# Side-chain replacements in a minibinder for a transcription initiation factor IIB family protein

The target was a transcription initiation factor IIB family protein from an unclassified Cenarchaeum.

Target sequence: MREERFIKQDRELAEEWCNALNISDIDGVMDVYREAIQSGILRGRTVPAVLTTSIYVWVRRNNKPITMREVADCCGTPKTVVEKIMNKLGPHPKQDPHVFVQRGFKRLNLPDNTTYQLSKRYTDLGPAMQAAIAVLLSARRANHQVNIPSVSGAVGVQPDAMRRYVTSTGGLKERKI

Starting binder: MESLEGLTEEEREDEIVYKARNYFGMSERRALRFYRYVKKGRIEEIEKEFKKLTKNASKAARKRAKRFRNRVKAYLSA

A model of the two together, with the target as the first chain:
């Protein structure tokens, strides 16, 4: 069992990172972290890497609109390392694209009652990208001046990746089921 | 952040070795050697180790290394 003095230091780092990510449930994050270290994952890994991943596992479990890249960049652990540790910890729930849509509307200052639709064409994409496409279509239909850089930044996806999907589908046209 | 001056020698060894191993990925042998540099005030060797830790490190990792370096330097100046 790790000494209490050391766990307090690990928690202090978790608090710093959670505050930067606007996560208030430090105890929940530390519960995930304790699960991870009890599995023996720290052999060959550092506390910063395991803690970064524990934060993202918490994000997934709690359906928060935060991407793996955002957690990784905030904490300074490469995304590929986070992926490897995630895989060792087992399966994790997928986030709901709707929470990323709401994040996008809020950051773009779109009206609360803005309508949108998640396209079934894109169900194989990650939830943030599904949301980014829906936000772009919704904003343009409502005559709001947005572009791919602003939407991708608001939702949390890479603009080049978003642009490729827009281009590969022949542009963004309204779709019916 | 707790200062190193307020720890017993055993606690200081434990703290430095814990950080070196678990935050910065040093082997146990390398971490114990780093502690001995601190205990003996081997400033050139200490600075060389911090330079290695920050050389290709992320901004966050550099920040953590700088904090740890500042704790060690404060102790050596006391």
């Amino acid at each position: 069992m790790r000494e209490e003095r050391f766990i307090k230091q690990d928690r202090e780092l978790a608090e710093e990172w959670c505050n930067a990510l606007n996560i208030s449930d430090i105890d929940g994050v530390m519960d995930v972290y304790r699960e991870a270290i009890q599995s023996g994952i720290l052999r060959g890994r550092t506390v910063p890497a395991v803690l970064t991943t524990s934060i993202y596992v918490w994000v997934r479990r709690n359906n928060k609109p935060i991407t793996m890249r955002e957690v990784a960049d905030c904490c300074g652990t490469p995304k590929t390392v986070v992926e490897k540790i995630m895989n060792k910890l087992g399966p994790h729930p997928k986030q709901d694209p709707h929470v990323f849509v709401q994040r996008g509307f809020k950051r773009l200052n779109l009206p609360d009652n803005t309508t949108y639709q998640l396209s079934k064409r894109y169900t194989d994409l990650g939830p943030a990208m599904q949301a980014a496409i829906a936000v772009l279509l919704s904003a343009r239909r409502a005559n709001h001046q947005v572009n791919i850089p602003s939407v991708s930044g608001a939702v949390g996806v890479q603009p080049d990746a978003m642009r490729r999907y827009v281009t590969s589908t022949g542009g963004l046209k309204e779709r019916k089921i | 952040m707790e200062s190193l001056e307020g720890l017993t020698e055993e606690e200081r060894e434990d703290e430095i070795v814990y950080k070196a191993r678990n935050y910065f990925g040093m082997s146990e042998r390398r971490a114990l050697r780093f502690y001995r540099y601190v205990k003996k005030g081997r400033i050139e060797e200490i600075e060389k180790e911090f330079k290695k830790l920050t050389k290709n490190a992320s901004k966050a990792a550099r920040k953590r290394a700088k904090r740890f370096r500042n704790r060690v330097k404060a102790y050596l100046s006391a």

Every structure described here, and every gain, loss or lack of change in binding, was computed rather than measured.

## Round 1: Positions 2 and 14

The first round changed the binder's glutamate 2 to tyrosine and aspartate 14 to phenylalanine. Glu2 sat in a loop with no lasting target contact, while Asp14, in helix 1, lay near the like charge of target Glu3. On this prediction, the pair would make binding far weaker, so the starting design remained the parent sequence.

Tyr2 found no partner. Phe14 rested against target Arg5 and Phe6, but binder Glu15 and Lys19 lost their hydrogen bonds to target Gln9. Accommodating the ring may have displaced helix 1.

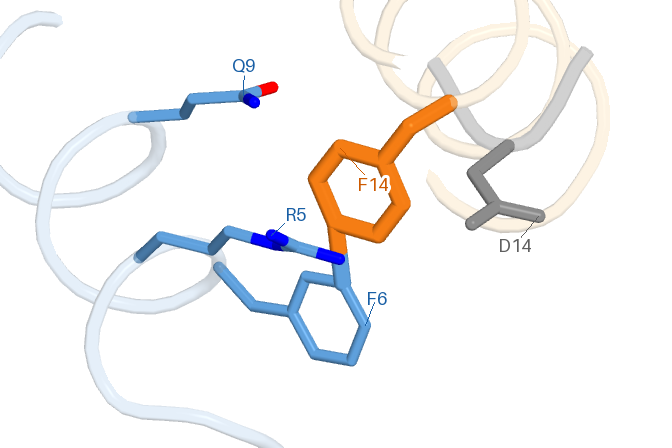
Binder aspartate 14 (gray) to phenylalanine (orange), with target Arg5, Phe6 and Gln9 in blue. Each close-up shows one of several predicted models, with close polar atoms joined by dashes; a bond that most other predictions lack is treated as absent in the text.

## Round 2: Positions 22 and 64

Next came asparagine 22 to leucine and arginine 64 to aspartate. Asn22, in helix 1, formed a backbone-to-backbone hydrogen bond with target Val47, and Arg64, in helix 4, leaned on target Leu13 and Pro48. With both replacements engineered in, the binder was predicted to be a looser partner, and neither was kept.

Leu22 preserved the backbone bond. Asp64 gave up the packing and put a negative charge near target Glu16, a plausible source of repulsion.

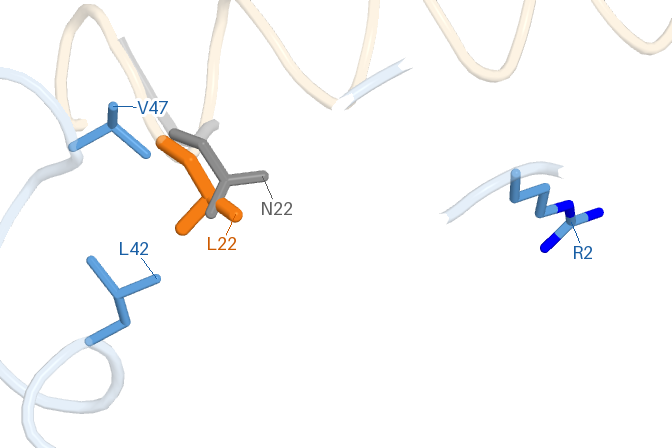
Binder asparagine 22 to leucine, with target Arg2, Leu42 and Val47.

## Round 3: Position 4

Leucine 4 to proline altered a binder loop residue that had no steady hold on the target. What it produced in the model was weaker binding, and Leu4 stayed.

Pro4 was equally unengaged, yet hydrogen bonds vanished between binder Glu15 and target Gln9 and between binder Ser58 and target Gly76. The local contacts did not explain these losses.

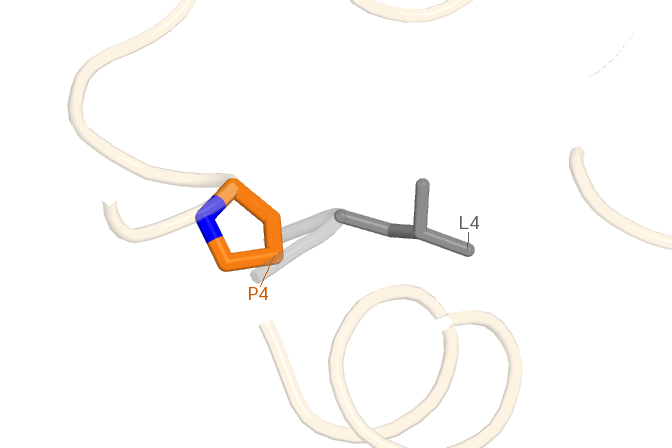
Binder leucine 4 to proline, with no target residue near enough to draw.

## Round 4: Position 23

Tyrosine 23 to arginine replaced a helix 1 residue that hydrogen-bonded to target Asp10 and nestled against target Leu13, Val47 and Pro48. The computed verdict was that it seemed to hurt binding badly, and it was dropped.

The variant could not be placed reliably on the target. Arginine can pair with aspartate, but it probably made a poor substitute for an aromatic ring among those nonpolar side chains.

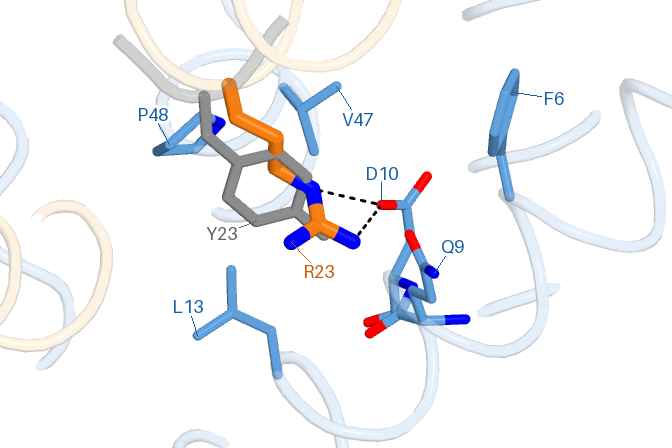
Binder tyrosine 23 to arginine, with target Phe6, Gln9, Asp10, Leu13, Val47 and Pro48.

## Round 5: Position 14

Aspartate 14 to tryptophan removed the binder's negative charge near target Glu3. This variant's predicted binding fell far short of the parent sequence's, so it was set aside.

Trp14 lay against target Phe6, but binder Ser58 lost its bond to target Gly76, and binder Arg64 came away from target Leu13. As in round 1, a large ring here seemed to gain local packing at the expense of the wider fit.

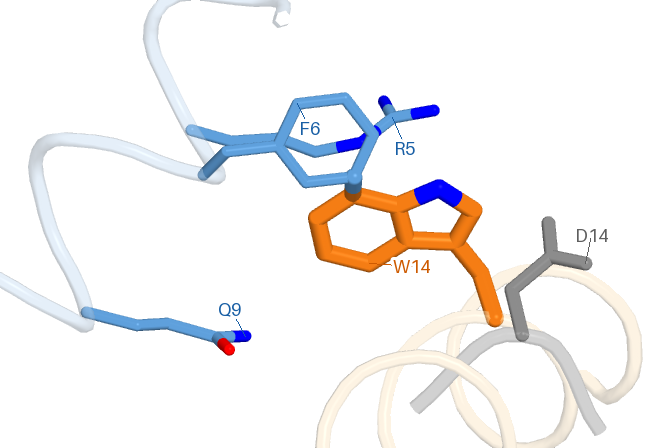
Binder aspartate 14 to tryptophan, with target Arg5, Phe6 and Gln9.

## Round 6: Positions 6 and 60

This round combined glycine 6 to asparagine with alanine 60 to proline. The binder's loop residue Gly6 had no regular target contact, and Ala60, in helix 4, only grazed target Cys75 and Gly76. By this prediction, the replacements would strengthen binding, and both entered the parent sequence.

Asn6 remained unengaged, while Pro60 settled against target Cys75 and Gly76. Proline often suits the beginning of a helix, and its ring may have filled a gap, although its effect was not separated from that of Asn6.

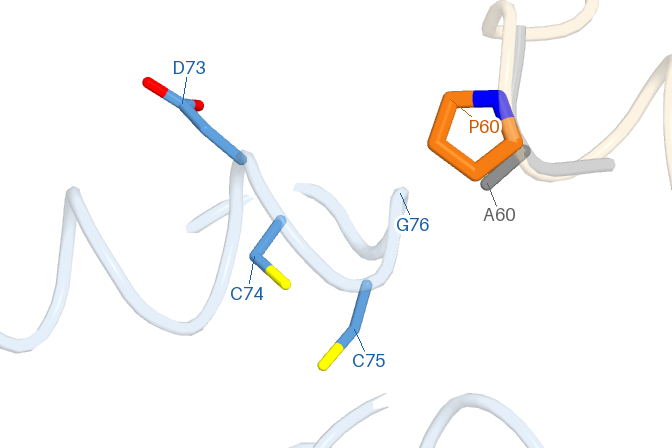
Binder alanine 60 to proline, with target Asp73, Cys74, Cys75 and Gly76.

## Round 7: Positions 22 and 64

The replacements were asparagine 22 to methionine and arginine 64 to histidine. Asn22 had the backbone bond to target Val47, and Arg64 touched target Leu13 and Pro48. With these built in, the target was expected to find the binder a largely unchanged partner, and the parent sequence stood.

Met22 kept the backbone bond and reached target Leu42, while His64 retained target Leu13 but lost Pro48. A gain and a loss may have cancelled, or neither mattered much.

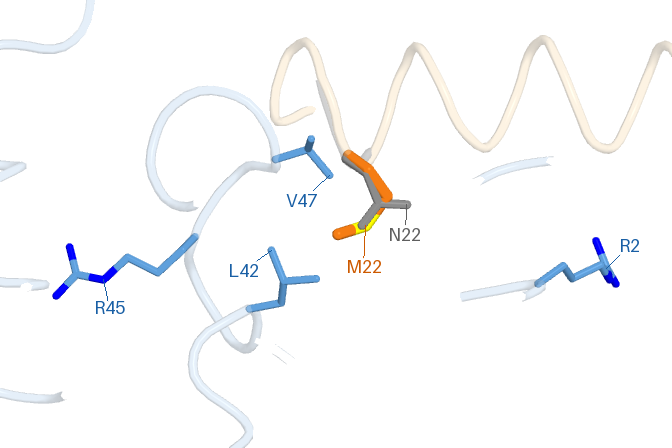
Binder asparagine 22 to methionine, with target Arg2, Leu42, Arg45 and Val47.

## Round 8: Positions 24 and 58

Phenylalanine 24 to lysine was paired with serine 58 to glycine. Phe24, in helix 1, just brushed target Thr46, and the loop residue Ser58 hydrogen-bonded to the backbone of target Gly76. What the pair produced was far weaker predicted binding, and it was discarded.

No dependable bound arrangement emerged. Lysine may have disturbed the binder's own packing, or glycine may have loosened the loop while removing its hydroxyl.

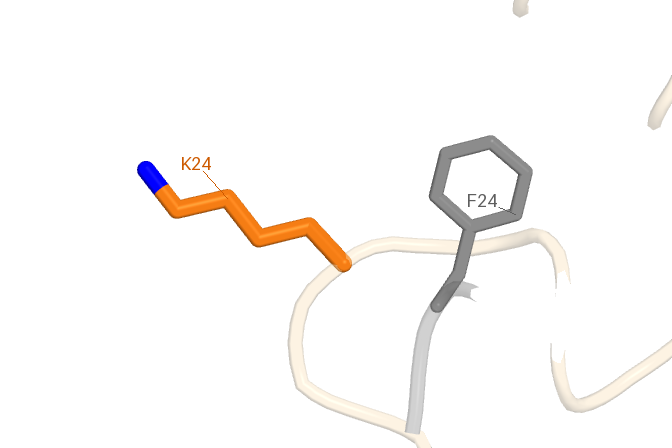
Binder phenylalanine 24 to lysine, with no target residue close enough to show.

## Round 9: Positions 11 and 64

Here the binder received glutamate 11 to phenylalanine and arginine 64 to lysine. Glu11, in helix 1, scarcely reached target Arg5, while Arg64 lay against target Leu13 and Pro48. In the calculation, the combination seemed to hurt binding severely, and it was not carried forward.

Phe11 made no lasting contact, and Lys64 held only target Pro48. Binder Glu15 gained packing against target Gln9, but binder Lys19 and Ser58 lost their hydrogen bonds, and Pro60 slipped off target Cys75. Either replacement could have shifted the fit.

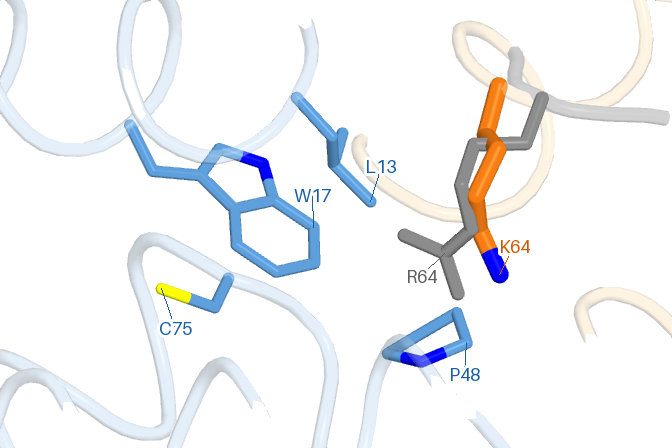
Binder arginine 64 to lysine, with target Leu13, Trp17, Pro48 and Cys75.

## Round 10: Positions 23 and 67

Tyrosine 23 to phenylalanine came with arginine 67 to alanine. Tyr23 hydrogen-bonded to target Asp10 and touched target Val47 and Pro48, while Arg67, in helix 4, formed a salt bridge with target Glu16. The variant's modelled binding greatly underperformed that of the parent sequence, which was retained.

Phe23 fitted against target Leu13, Val47 and Pro48 but lacked the hydroxyl for Asp10, and Ala67 had no steady partner. Packing alone apparently could not make up for the missing polar contacts, though their separate costs were unknown.

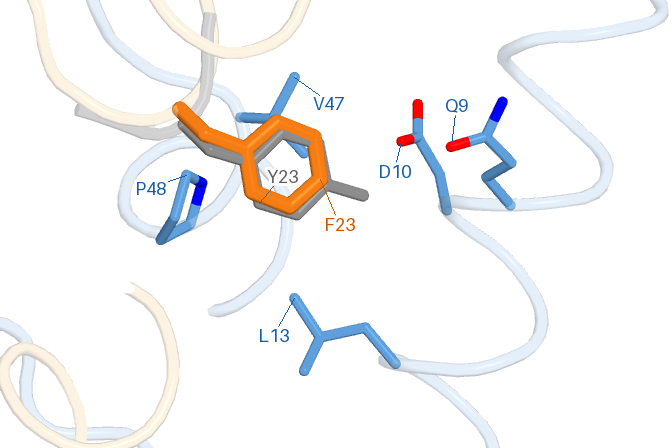
Binder tyrosine 23 to phenylalanine, with target Gln9, Asp10, Leu13, Val47 and Pro48.

## Round 11: Positions 14 and 58

This round changed aspartate 14 to serine and serine 58 to asparagine. In the current parent sequence, Asp14 formed a salt bridge with target Arg5, and Ser58 bonded to the backbone of target Gly76. On this prediction, the pair would make binding stronger, and both were adopted.

Ser14 hydrogen-bonded to target Arg5. Asn58 kept the bond to target Gly76 and added packing there. A small, neutral residue may suit a stretch of target bearing both Glu3 and Arg5, but either replacement could have supplied the gain.

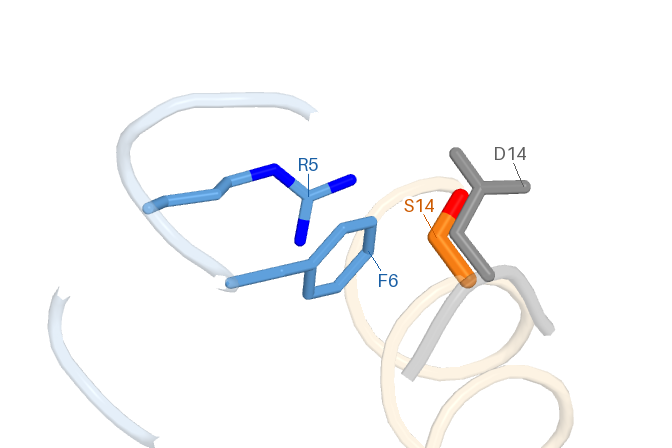
Binder aspartate 14 to serine, with target Arg5 and Phe6.

## Round 12: Position 19

Lysine 19 to alanine shortened a helix 1 side chain that hydrogen-bonded to target Gln9. Engineered this way, the binder was predicted to be about as tight a partner as before, and Lys19 stayed.

Ala19 had no stable contact. Target Arg5 exchanged its hydrogen bond with binder Ser14 for a salt bridge with binder Glu15. The lysine's bond was perhaps dispensable, or the new bridge compensated.

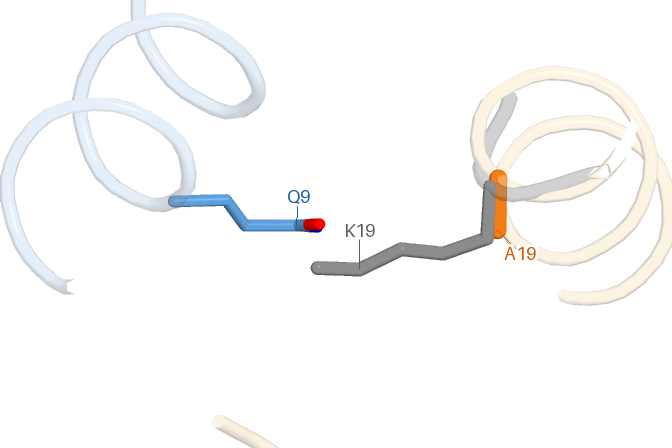
Binder lysine 19 to alanine, with target Gln9.

## Round 13: Positions 19 and 22

Lysine 19 to threonine and asparagine 22 to threonine altered the binder residues bonded to target Gln9 and Val47, respectively. What they produced was weaker computed binding, leaving the parent sequence in place.

Both hydrogen bonds survived. Binder Met1 even gained a backbone hydrogen bond to target Glu12, and binder Glu11 and Glu15 engaged target Arg5. These contacts did not explain the decline, though threonine's branching near the backbone may have destabilized helix 1.

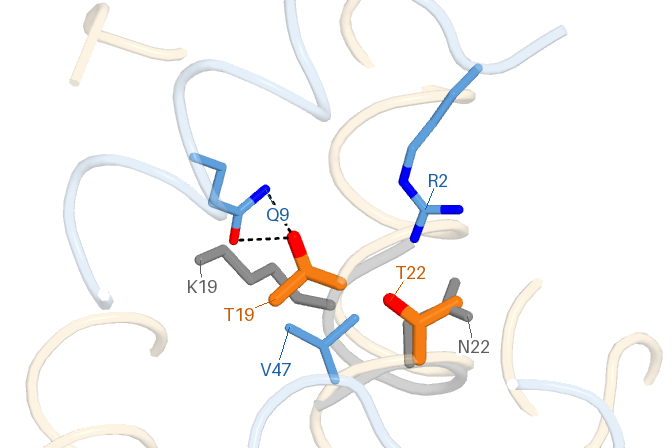
Binder asparagine 22 to threonine and lysine 19 to threonine, with target Arg2, Gln9 and Val47.

## Round 14: Position 64

Arginine 64 to isoleucine was tried alone. Arg64 lay against target Leu13 and Pro48 and, in this parent sequence, also hydrogen-bonded to the backbone of target Cys75. The modelled verdict was that the replacement seemed to help binding, and it was carried forward.

Ile64 gave up the hydrogen bond but contacted target Trp17 as well as Leu13 and Pro48. A compact hydrocarbon side chain probably matched this greasy patch better than the charged or polar alternatives.

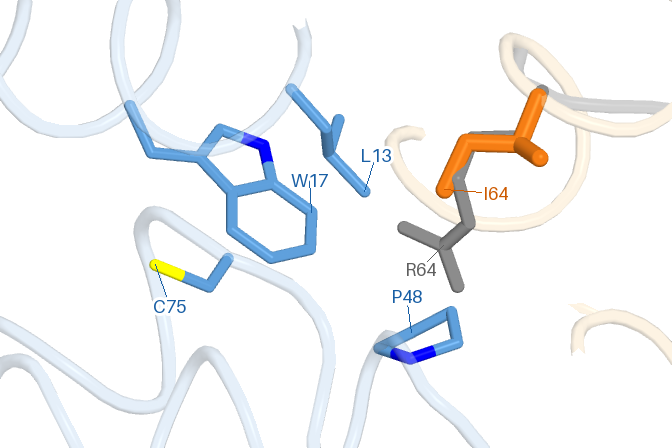
Binder arginine 64 to isoleucine, with target Leu13, Trp17, Pro48 and Cys75.

## Round 15: Position 22

Asparagine 22 to methionine returned on its own, at the binder position whose backbone bonded to target Val47. The variant's predicted binding roughly paralleled that of the parent sequence, so Asn22 remained.

Met22 again kept the bond and touched target Leu42, and binder Tyr23 gained contact with target Leu13. The extra packing apparently added little at a position that worked mainly through its backbone.

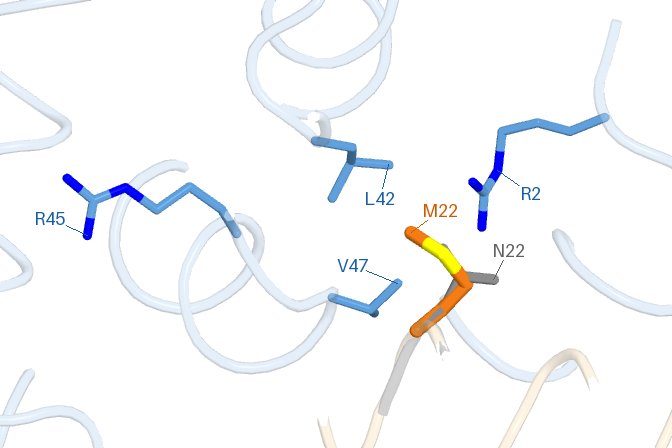
Binder asparagine 22 to methionine, with target Arg2, Leu42, Arg45 and Val47.

## What this target wants from a binder

The best design came from round 14 and carried Asn6, Ser14, Asn58, Pro60 and Ile64. Its predicted binding was far better than the starting design's, and its interface was modelled with confidence.

Final binder: MESLENLTEEERESEIVYKARNYFGMSERRALRFYRYVKKGRIEEIEKEFKKLTKNANKPARKIAKRFRNRVKAYLSA

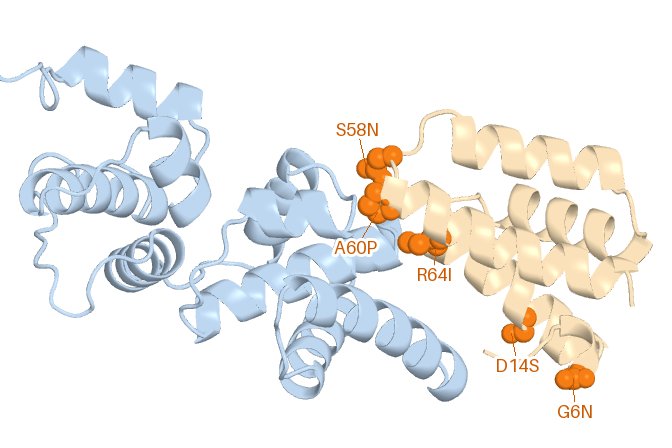
The final complex, with the target pale blue, the binder pale orange and the side chains that differ from the start as orange spheres.

On helix 1, the predictions favored tyrosine at position 23, with its hydroxyl on target Asp10 and its ring against target Val47 and Pro48. Binder Tyr18, never varied, similarly combined hydrogen bonds to target Arg2 and Asp10 with packing against target Arg2 and Phe6. A small polar residue appeared to suit position 14, facing target Arg5. Binder Glu15 and Lys19 bonded to target Gln9, though alanine was tolerated at 19. Position 22 offered its backbone to target Val47 and accepted asparagine or methionine.

Around helix 4, the predictions favored a nonpolar isoleucine at 64 against target Leu13, Trp17 and Pro48. The best design also placed Asn58 and Pro60 against the target's Cys75–Gly76 segment, although each arrived alongside another replacement, and kept the positive Lys63 and Arg67 opposite target Glu16.

The predictions argued against large rings at binder position 14, arginine at 23 and proline at 4. Paired replacements gave less specific warnings against aspartate or lysine at 64, threonines at 19 and 22, lysine at 24 with glycine at 58, and stripping the polar groups from 23 and 67 together.